Q: What chemical problem does this site on the CENP-V/GFA domain-containing protein from Aspergillus pose?

A: Its strands carry nonpolar side chains, with charged residues close by, many of them acidic. A binder must cover the greasy surface while giving those charges partners or access to water. The structures and outcomes here all come from computation, with no laboratory measurement behind them.

Q: The target sequence is: MPLSGHCLCKAVTYTVDVDAPLIVGYDHCDDCQRQSGSTYSLVAVVPKDKLTVKGPIKKWSGTGSSGHAVHRLFCSDCGSPIAHDPDAAPEIIALKAGTFDTEIKKNLKPDTEIWTVSKLPFCQEHLEKPFKNMPE

The starting binder, a 90-residue miniprotein and our first working design, is: QSARVRRLEARFRPDIRELIKSKSPKDIARRMRELMKTPEERAIFGRVLIRAAGRTGSVQQLAKLVRKGDFKDAGLAFLAIFHPEEVMSQ

Predicted structure:
């Protein structure tokens, strides 16, 4: 079944024509903290060509650590962050998972945690062994 | 049958190790297409992925995409799982 979500004021809505995100993860980077206004960002990465967005979306672009632009999408009416869209990986988009419909976000199973070096000290790691499931 | 399955599983482990070196989802998709020509090969590859990377939601989704032969999205999923900073961060 497709995924769906909306901003706080519901003027921006979206659907994603996928069964599940490609990954769901906690991002502790400084930019994520600033952009979300929170201790971290929970994101769900999806193929960009499966995302349909409607409503008053606006974007703000900065330069990421890769040297490539990152476009940050938000509702121009209420300010809710919706997604970030990295030029470094143009085939995907990272949705702010808190904007999914409630029943969808309640059932997410995050399995990735990045930028733990930037994690705020009072915040606990959510996954037992971040980065440990890689073959070698 | 059993010997052939074991041979494929043994081959796919180093194949996965080589795929992890790529940060190009198009390259990953192309190489998956070359590695897996039959539904059986796709199913075996998915099992090796789960054993190697763990039974997480994202690895199960990747295995599902591989099983379906959706190598475009499987390539994206593979990149996301093994190089999450390339797709989540900044």
């Amino acid at each position: 079944m497709p995924l769906s979500g909306h901003c706080l004021c519901k003027a921006v809505t979206y659907t994603v024509d996928v069964d599940a995100p490609l990954i769901v993860g906690y991002d502790h980077c400084d930019d994520c903290q600033r952009q979300s206004g929170s201790t971290y960002s929970l994101v769900a990465v999806v193929p960009k060509d499966k995302l349909t967005v409607k409503g008053p979306i606006k974007k703000w672009s900065g330069t990421g650590s890769s040297g490539h632009a990152v476009h940050r999408l938000f509702c121009s009416d209420c300010g809710s962050p919706i997604a970030h869209d990295p030029d470094a990986a143009p085939e995907i988009i990272a949705l702010k998972a808190g904007t999914f419909d409630t029943e969808i976000k309640k059932n997410l199973k995050p399995d990735t945690e990045i930028w733990t070096v930037s994690k705020l000290p009072f915040c606990q790691e959510h996954l037992e062994k971040p980065f440990k499931n890689m073959p070698e | 049958q059993s010997a052939r399955v074991r041979r494929l599983e043994a081959r796919f482990r180093p194949d996965i190790r080589e795929l992890i070196k790529s940060k190009s989802p198009k390259d990953i998709a192309r190489r998956m297409r070359e590695l897996m020509k039959t539904p059986e090969e796709r199913a075996i590859f998915g099992r090796v992925l789960i054993r190697a990377a763990g039974r997480t939601g994202s690895v199960q989704q990747l295995a599902k995409l591989v099983r379906k032969g959706d190598f475009k999205d499987a390539g994206l999923a593979f990149l996301a799982i093994f190089h999450p900073e390339e797709v989540m961060s900044q």

How do they meet?

A: In the model, binder Leu76, Ala80, Val87 and Met88, from helices 5 and 6, lie against the target's strands. Binder Gly57 and Ser58 hydrogen-bond to target Asp111, while binder Lys64, Lys72 and Asp73 form salt bridges with target Asp19, Asp49 and Lys50, respectively.

Q: Is it true that D73R binds more poorly than the working design?

A: Yes, by prediction. Binder Asp73, in helix 5, pairs with target Lys50, despite lying near the like-charged Asp49. Arginine finds no lasting partner, and the bridge from binder Lys64 to target Asp19 also goes. A new hydrogen bond from binder Gln61 to the target backbone apparently cannot compensate.

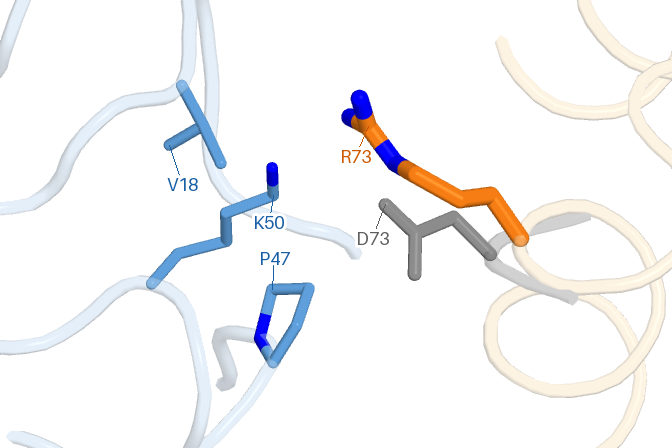
D73R near target Val18, Pro47 and Lys50, with the old side chain gray, the new one orange and target residues blue. The close-ups each come from a single predicted structure, whose polar contacts are dashed; the text follows the consensus of the predictions, so the two can differ.

Q: Does E85D leave binding intact?

A: Yes, predicted binding is essentially untouched. Binder Glu85, in helix 6, rests on target Ile114 and Trp115, whereas the shorter aspartate only grazes Ile114. Binder Ile81 meanwhile meets target Phe131, which may offset the loss. The working design keeps Glu85.

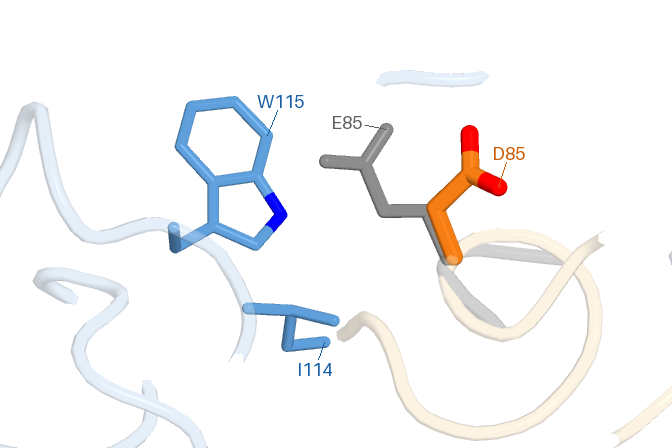
E85D beside target Ile114 and Trp115.

Q: Does A53S strengthen, weaken or preserve binding?

A: It preserves it, by this estimate, and is not adopted. Binder Ala53, in helix 3, just brushes target Asn133. Serine is equally tenuous against target Pro130 and Met134, and its hydroxyl gains no hydrogen bond across the interface.

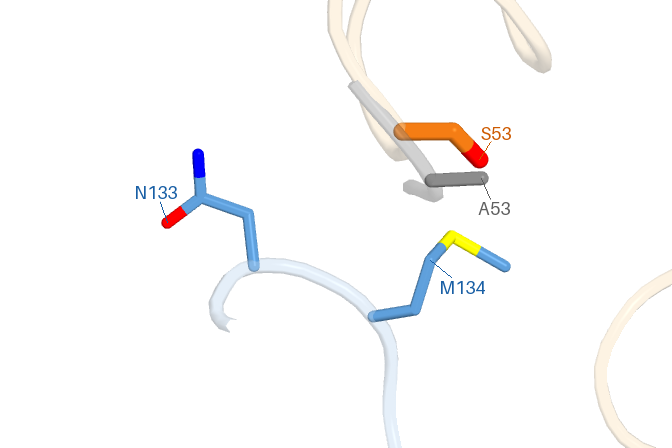
A53S near target Asn133 and Met134.

Q: Is L76K a favorable change?

A: No, the prediction is unfavorable. Binder Leu76, in helix 5, nestles against target Pro47, Glu91 and Ile92. Lysine gains a salt bridge to target Asp49 but leaves Pro47 and Ile92, and binder Lys64 loses its own bridge. Nonpolar coverage seems worth more here than the new charge pair.

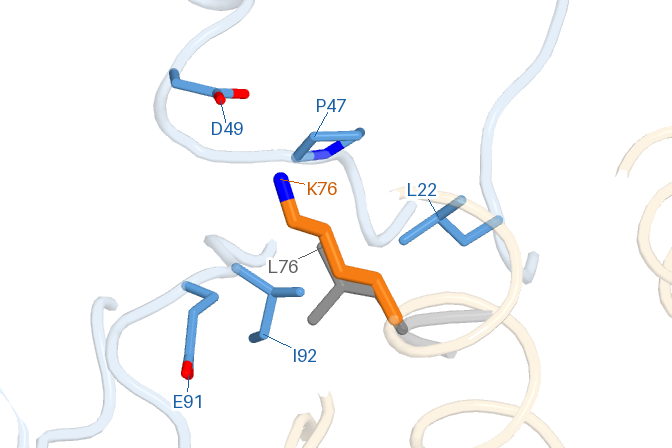
L76K among target Leu22, Pro47, Asp49, Glu91 and Ile92.

Q: Might L76Y be expected to bind more poorly?

A: Yes, poorer binding is expected. Tyrosine hydrogen-bonds to target Glu91 and retains Ile92, but gives up Pro47, and binder Val87 comes off Ile92. New contacts elsewhere do not rescue it. Together with the lysine result, this suggests that leucine's compact, nonpolar shape suits the spot, so it stays.

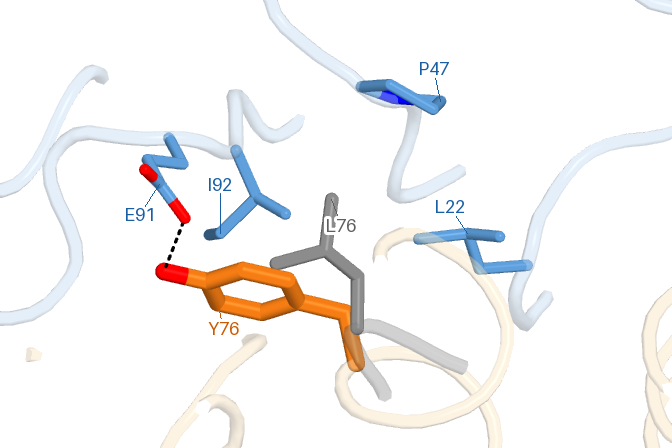
L76Y among target Leu22, Pro47, Glu91 and Ile92.

Q: Estimate whether K72N improves, impairs or maintains binding.

A: It likely impairs it. Binder Lys72 reaches from helix 5 to form a salt bridge with target Asp49. Asparagine, shorter and neutral, makes no persistent contact, so the missing charge pair is the probable cause. Lys72 remains.

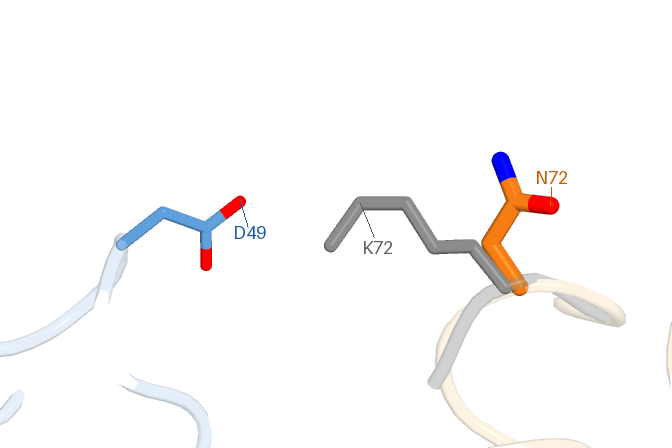
K72N opposite target Asp49.

Q: A colleague thinks L65I binds more poorly than the working design. Is that so?

A: The prediction agrees, so leucine stays. Binder Leu65, in helix 4, skims target Leu22, and isoleucine loses even that. So faint a contact hardly explains the result; branching close to the backbone may suit the helix less well.

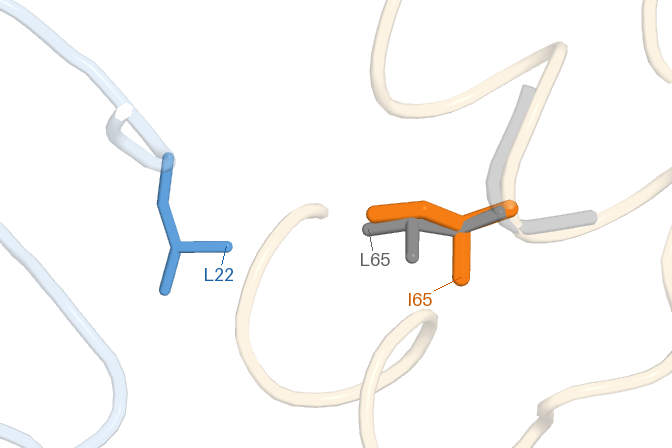
L65I near target Leu22.

Q: Does binding survive A53Y?

A: Yes, it is computed to be about the same. Where alanine hardly reaches the target, tyrosine lays its ring on target Phe131, and binder Gln61 gains a hydrogen bond to the backbone of target Ala20. Added contact at this tolerant position brings no evident gain, and Ala53 is retained.

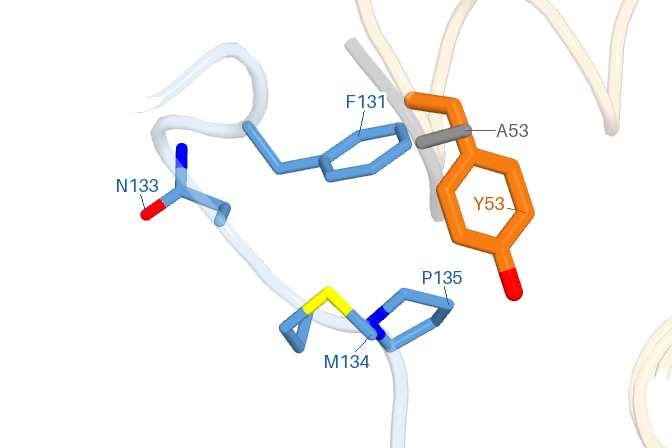
A53Y near target Phe131, Asn133, Met134 and Pro135.

Q: What is your best estimate for D73W?

A: It weakens binding, by this estimate. Tryptophan leans on target Lys50 but cannot form aspartate's salt bridge. Binder Lys64 also loses target Asp19, and binder Leu76 loses target Ile92. Both replacements of Asp73 remove the acid and fare worse, which argues for keeping it.

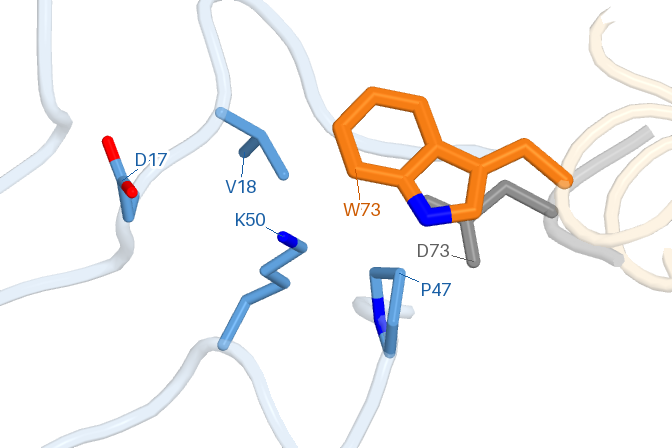
D73W near target Asp17, Val18, Pro47 and Lys50.

Q: Would A80E be favorable for binding?

A: No, it is predicted to be strongly unfavorable. Binder Ala80, in helix 5, sits against target Ile23. With glutamate, the model cannot place the binder reliably, so there are no new contacts to interpret. A larger, charged side chain is presumably hard to bury on this nonpolar surface.

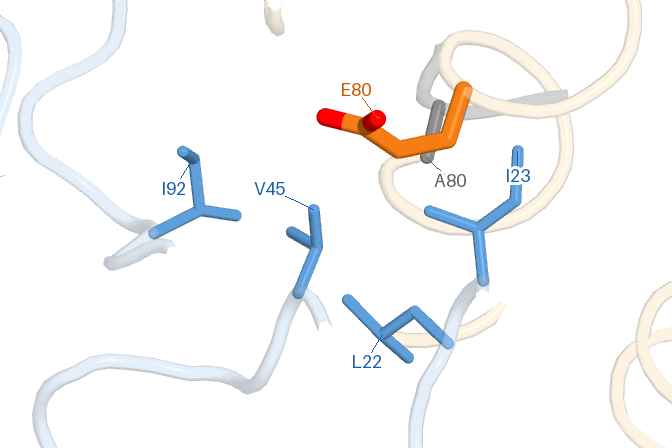
A80E with target Leu22, Ile23, Val45 and Ile92.

Q: Should P25E be expected to bind more poorly?

A: Yes, much poorer binding is expected. Binder Pro25, in helix 2, lies at the edge of contact with target Glu91. Glutamate puts two negative charges close together, and binder Ser89 loses its hydrogen bond to target Trp115. Repulsion is a plausible cause, though losing proline's rigidity could contribute.

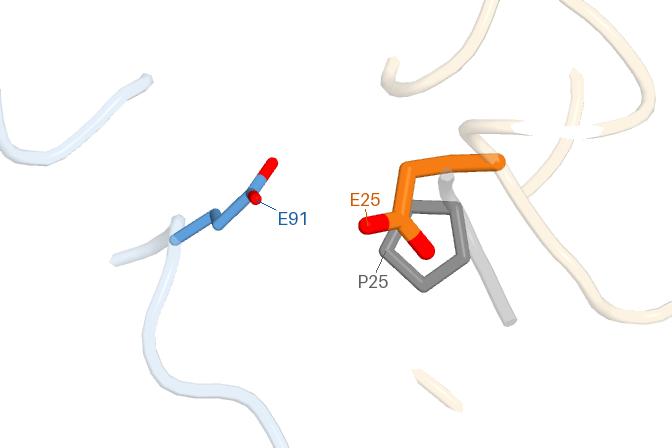
P25E opposite target Glu91.

Q: Estimate the effect of I16R on binding.

A: It likely impairs binding. Binder Ile16, in helix 1, has no regular contact with the target. Arginine reaches the backbone of target Pro135 and Glu136 with hydrogen bonds, but the Ser89 bond to target Trp115 disappears. Isoleucine may help support the binder's fold. The working design is still the starting sequence.

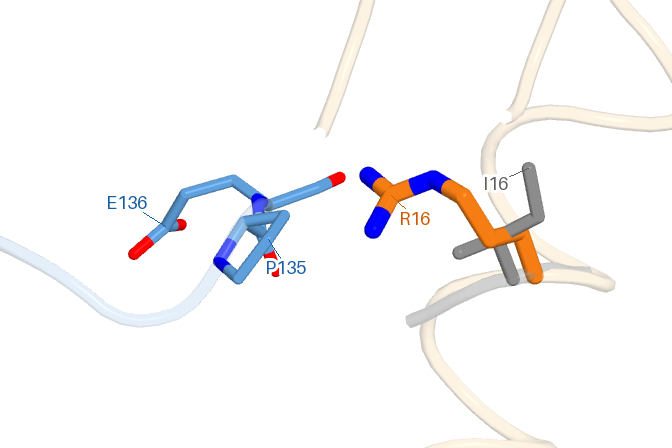
I16R near target Pro135 and Glu136.

Q: Is my colleague right that E85P binds more poorly than the working design?

A: No, it is predicted to bind more strongly, and it becomes the working design. Proline keeps glutamate's contact with target Ile114 but not Trp115. Binder Gln90 now rests on target Cys32 and hydrogen-bonds to Gln35, and binder Asp73 meets target Pro47, although binder Phe82 and Pro84 each lose a contact. Proline restricts the backbone and often fits near a helix's start, so it may set helix 6 and the tail in a useful position.

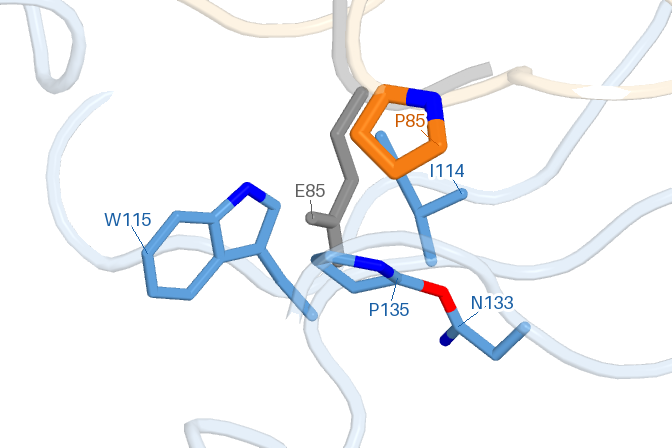
E85P near target Ile114, Trp115, Asn133 and Pro135.

Q: Does I81W, on that background, leave binding intact?

A: No, it greatly impairs predicted binding. Binder Ile81, in helix 5, touches target Phe131, while tryptophan lies against target Ile23 and Asp111. Binder Pro85, Ser89 and Gln90 lose their contacts with target Ile114, Trp115 and Asp31, respectively. The bulky ring seems to unseat helix 6 and the tail.

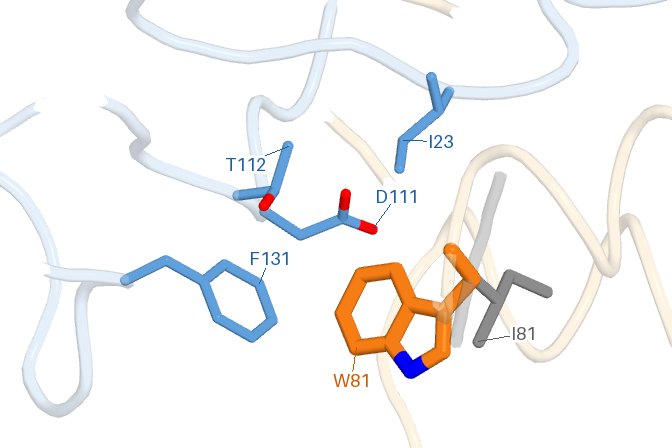
I81W among target Ile23, Asp111, Thr112 and Phe131.

Q: Would you estimate that I20R strengthens, weakens or preserves binding?

A: It preserves it, by this estimate. Neither isoleucine nor arginine at this helix 1 position engages the target consistently. Binder Leu76 picks up target Leu22 without apparent benefit, and the substitution is not carried forward.

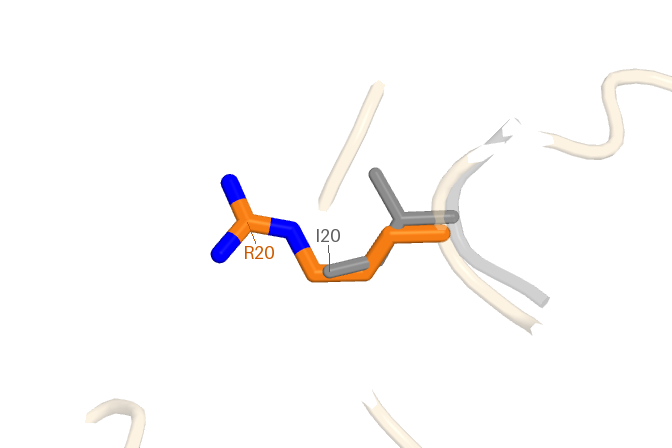
I20R, with no target residue close enough to be drawn.

Q: Is I81V a favorable substitution?

A: Yes, the prediction is favorable, and it joins E85P in the working design. Valine gives up isoleucine's contact with target Phe131 and makes no stable one of its own. However, binder Pro84 now meets target Ile23, and binder Gln61 hydrogen-bonds to the backbone of target Ala20. Given the tryptophan result, less bulk here probably lets the surrounding surface settle closer.

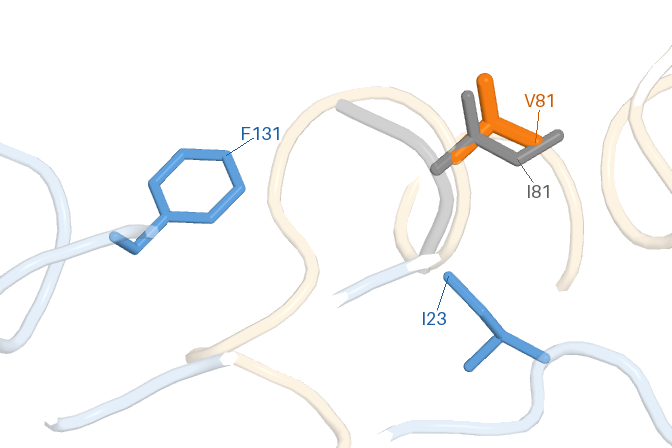
I81V near target Ile23 and Phe131.

Q: Might M36A be expected to weaken binding?

A: Yes, far weaker binding is expected, and no trustworthy arrangement of the complex emerges. Binder Met36 sits in a loop and has no sustained contact with the target, so the interface does not explain this. Its side chain may help hold the binder together, and it stays.

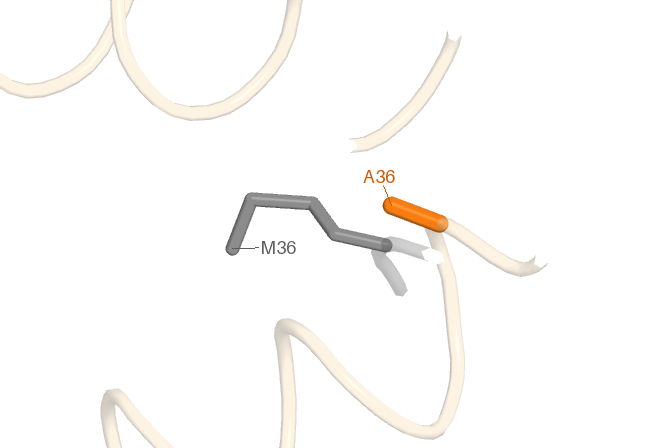
M36A laid onto the earlier design's pose, with no target residue close enough to be drawn.

Q: Estimate whether P85E now improves, impairs or maintains binding.

A: It likely impairs it. In the working design, binder Pro85 lies against target Ile114, Phe131 and Met134, and the restored glutamate holds none of them. Binder Pro84 loses target Ile23, and binder Gln90 loses target Cys32 and Gln35. Those Gln90 contacts come and go with proline, supporting the idea that it positions the tail. Pro85 stays.

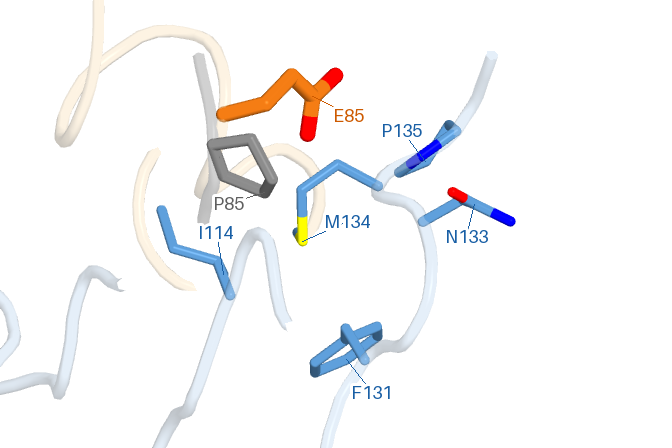
P85E near target Ile114, Phe131, Asn133, Met134 and Pro135.

Q: Is it true that A77I binds more poorly than the working design?

A: Yes, far more poorly, according to the prediction. Binder Ala77, in helix 5, only just reaches target Leu22. Isoleucine makes fuller contact, but the binder shifts. Its Gln61 loses hydrogen bonds to target Asp19 and Ala20, and its Lys64 loses the bridge to Asp19. Despite new contacts elsewhere, the extra bulk appears to pry helix 4 from its partners.

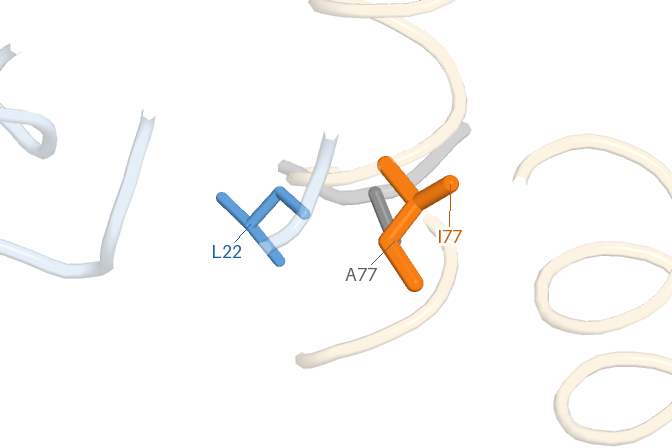
A77I beside target Leu22.

Q: Which design comes out best overall?

A: The one carrying I81V+E85P, which has a confidently modelled interface and is predicted to bind better than the start. Its sequence is: QSARVRRLEARFRPDIRELIKSKSPKDIARRMRELMKTPEERAIFGRVLIRAAGRTGSVQQLAKLVRKGDFKDAGLAFLAVFHPPEVMSQ

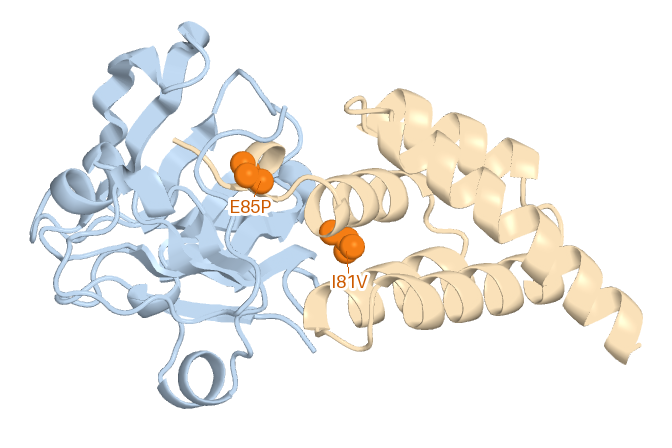
The final complex, with the target pale blue, the binder pale orange and the side chains that differ from the start as orange spheres.

Q: What does this target want from a binder?

A: The predictions favor a closely fitted nonpolar center. Binder Leu76 covers target Pro47 and Ile92, small alanines at 77 and 80 face target Leu22 and Ile23, and valine at 81 appears to leave room for its neighbors. Proline at 85 meets target Ile114, Phe131 and Met134. Binder Pro84, Val87 and Met88 also cover the target's strands, though no variant tests them.

Around that center, the models favor complementary charges: binder Lys72 for target Asp49, and binder Asp73 for target Lys50. Also present, but never substituted, are binder Lys64 and Gln61 at target Asp19, binder Gly57 and Ser58 at target Asp111, binder Ser89 at target Trp115, and binder Gln90 at target Gln35 and Arg72.

Binder positions 20 and 53 tolerate the changes tried, while Ile16, Met36 and Leu65 seem worth keeping despite little or no target contact. The predictions disfavor added bulk at 77 and 81, glutamate at 80 or at 25 beside target Glu91, and trading the fit of Leu76 for a polar bond.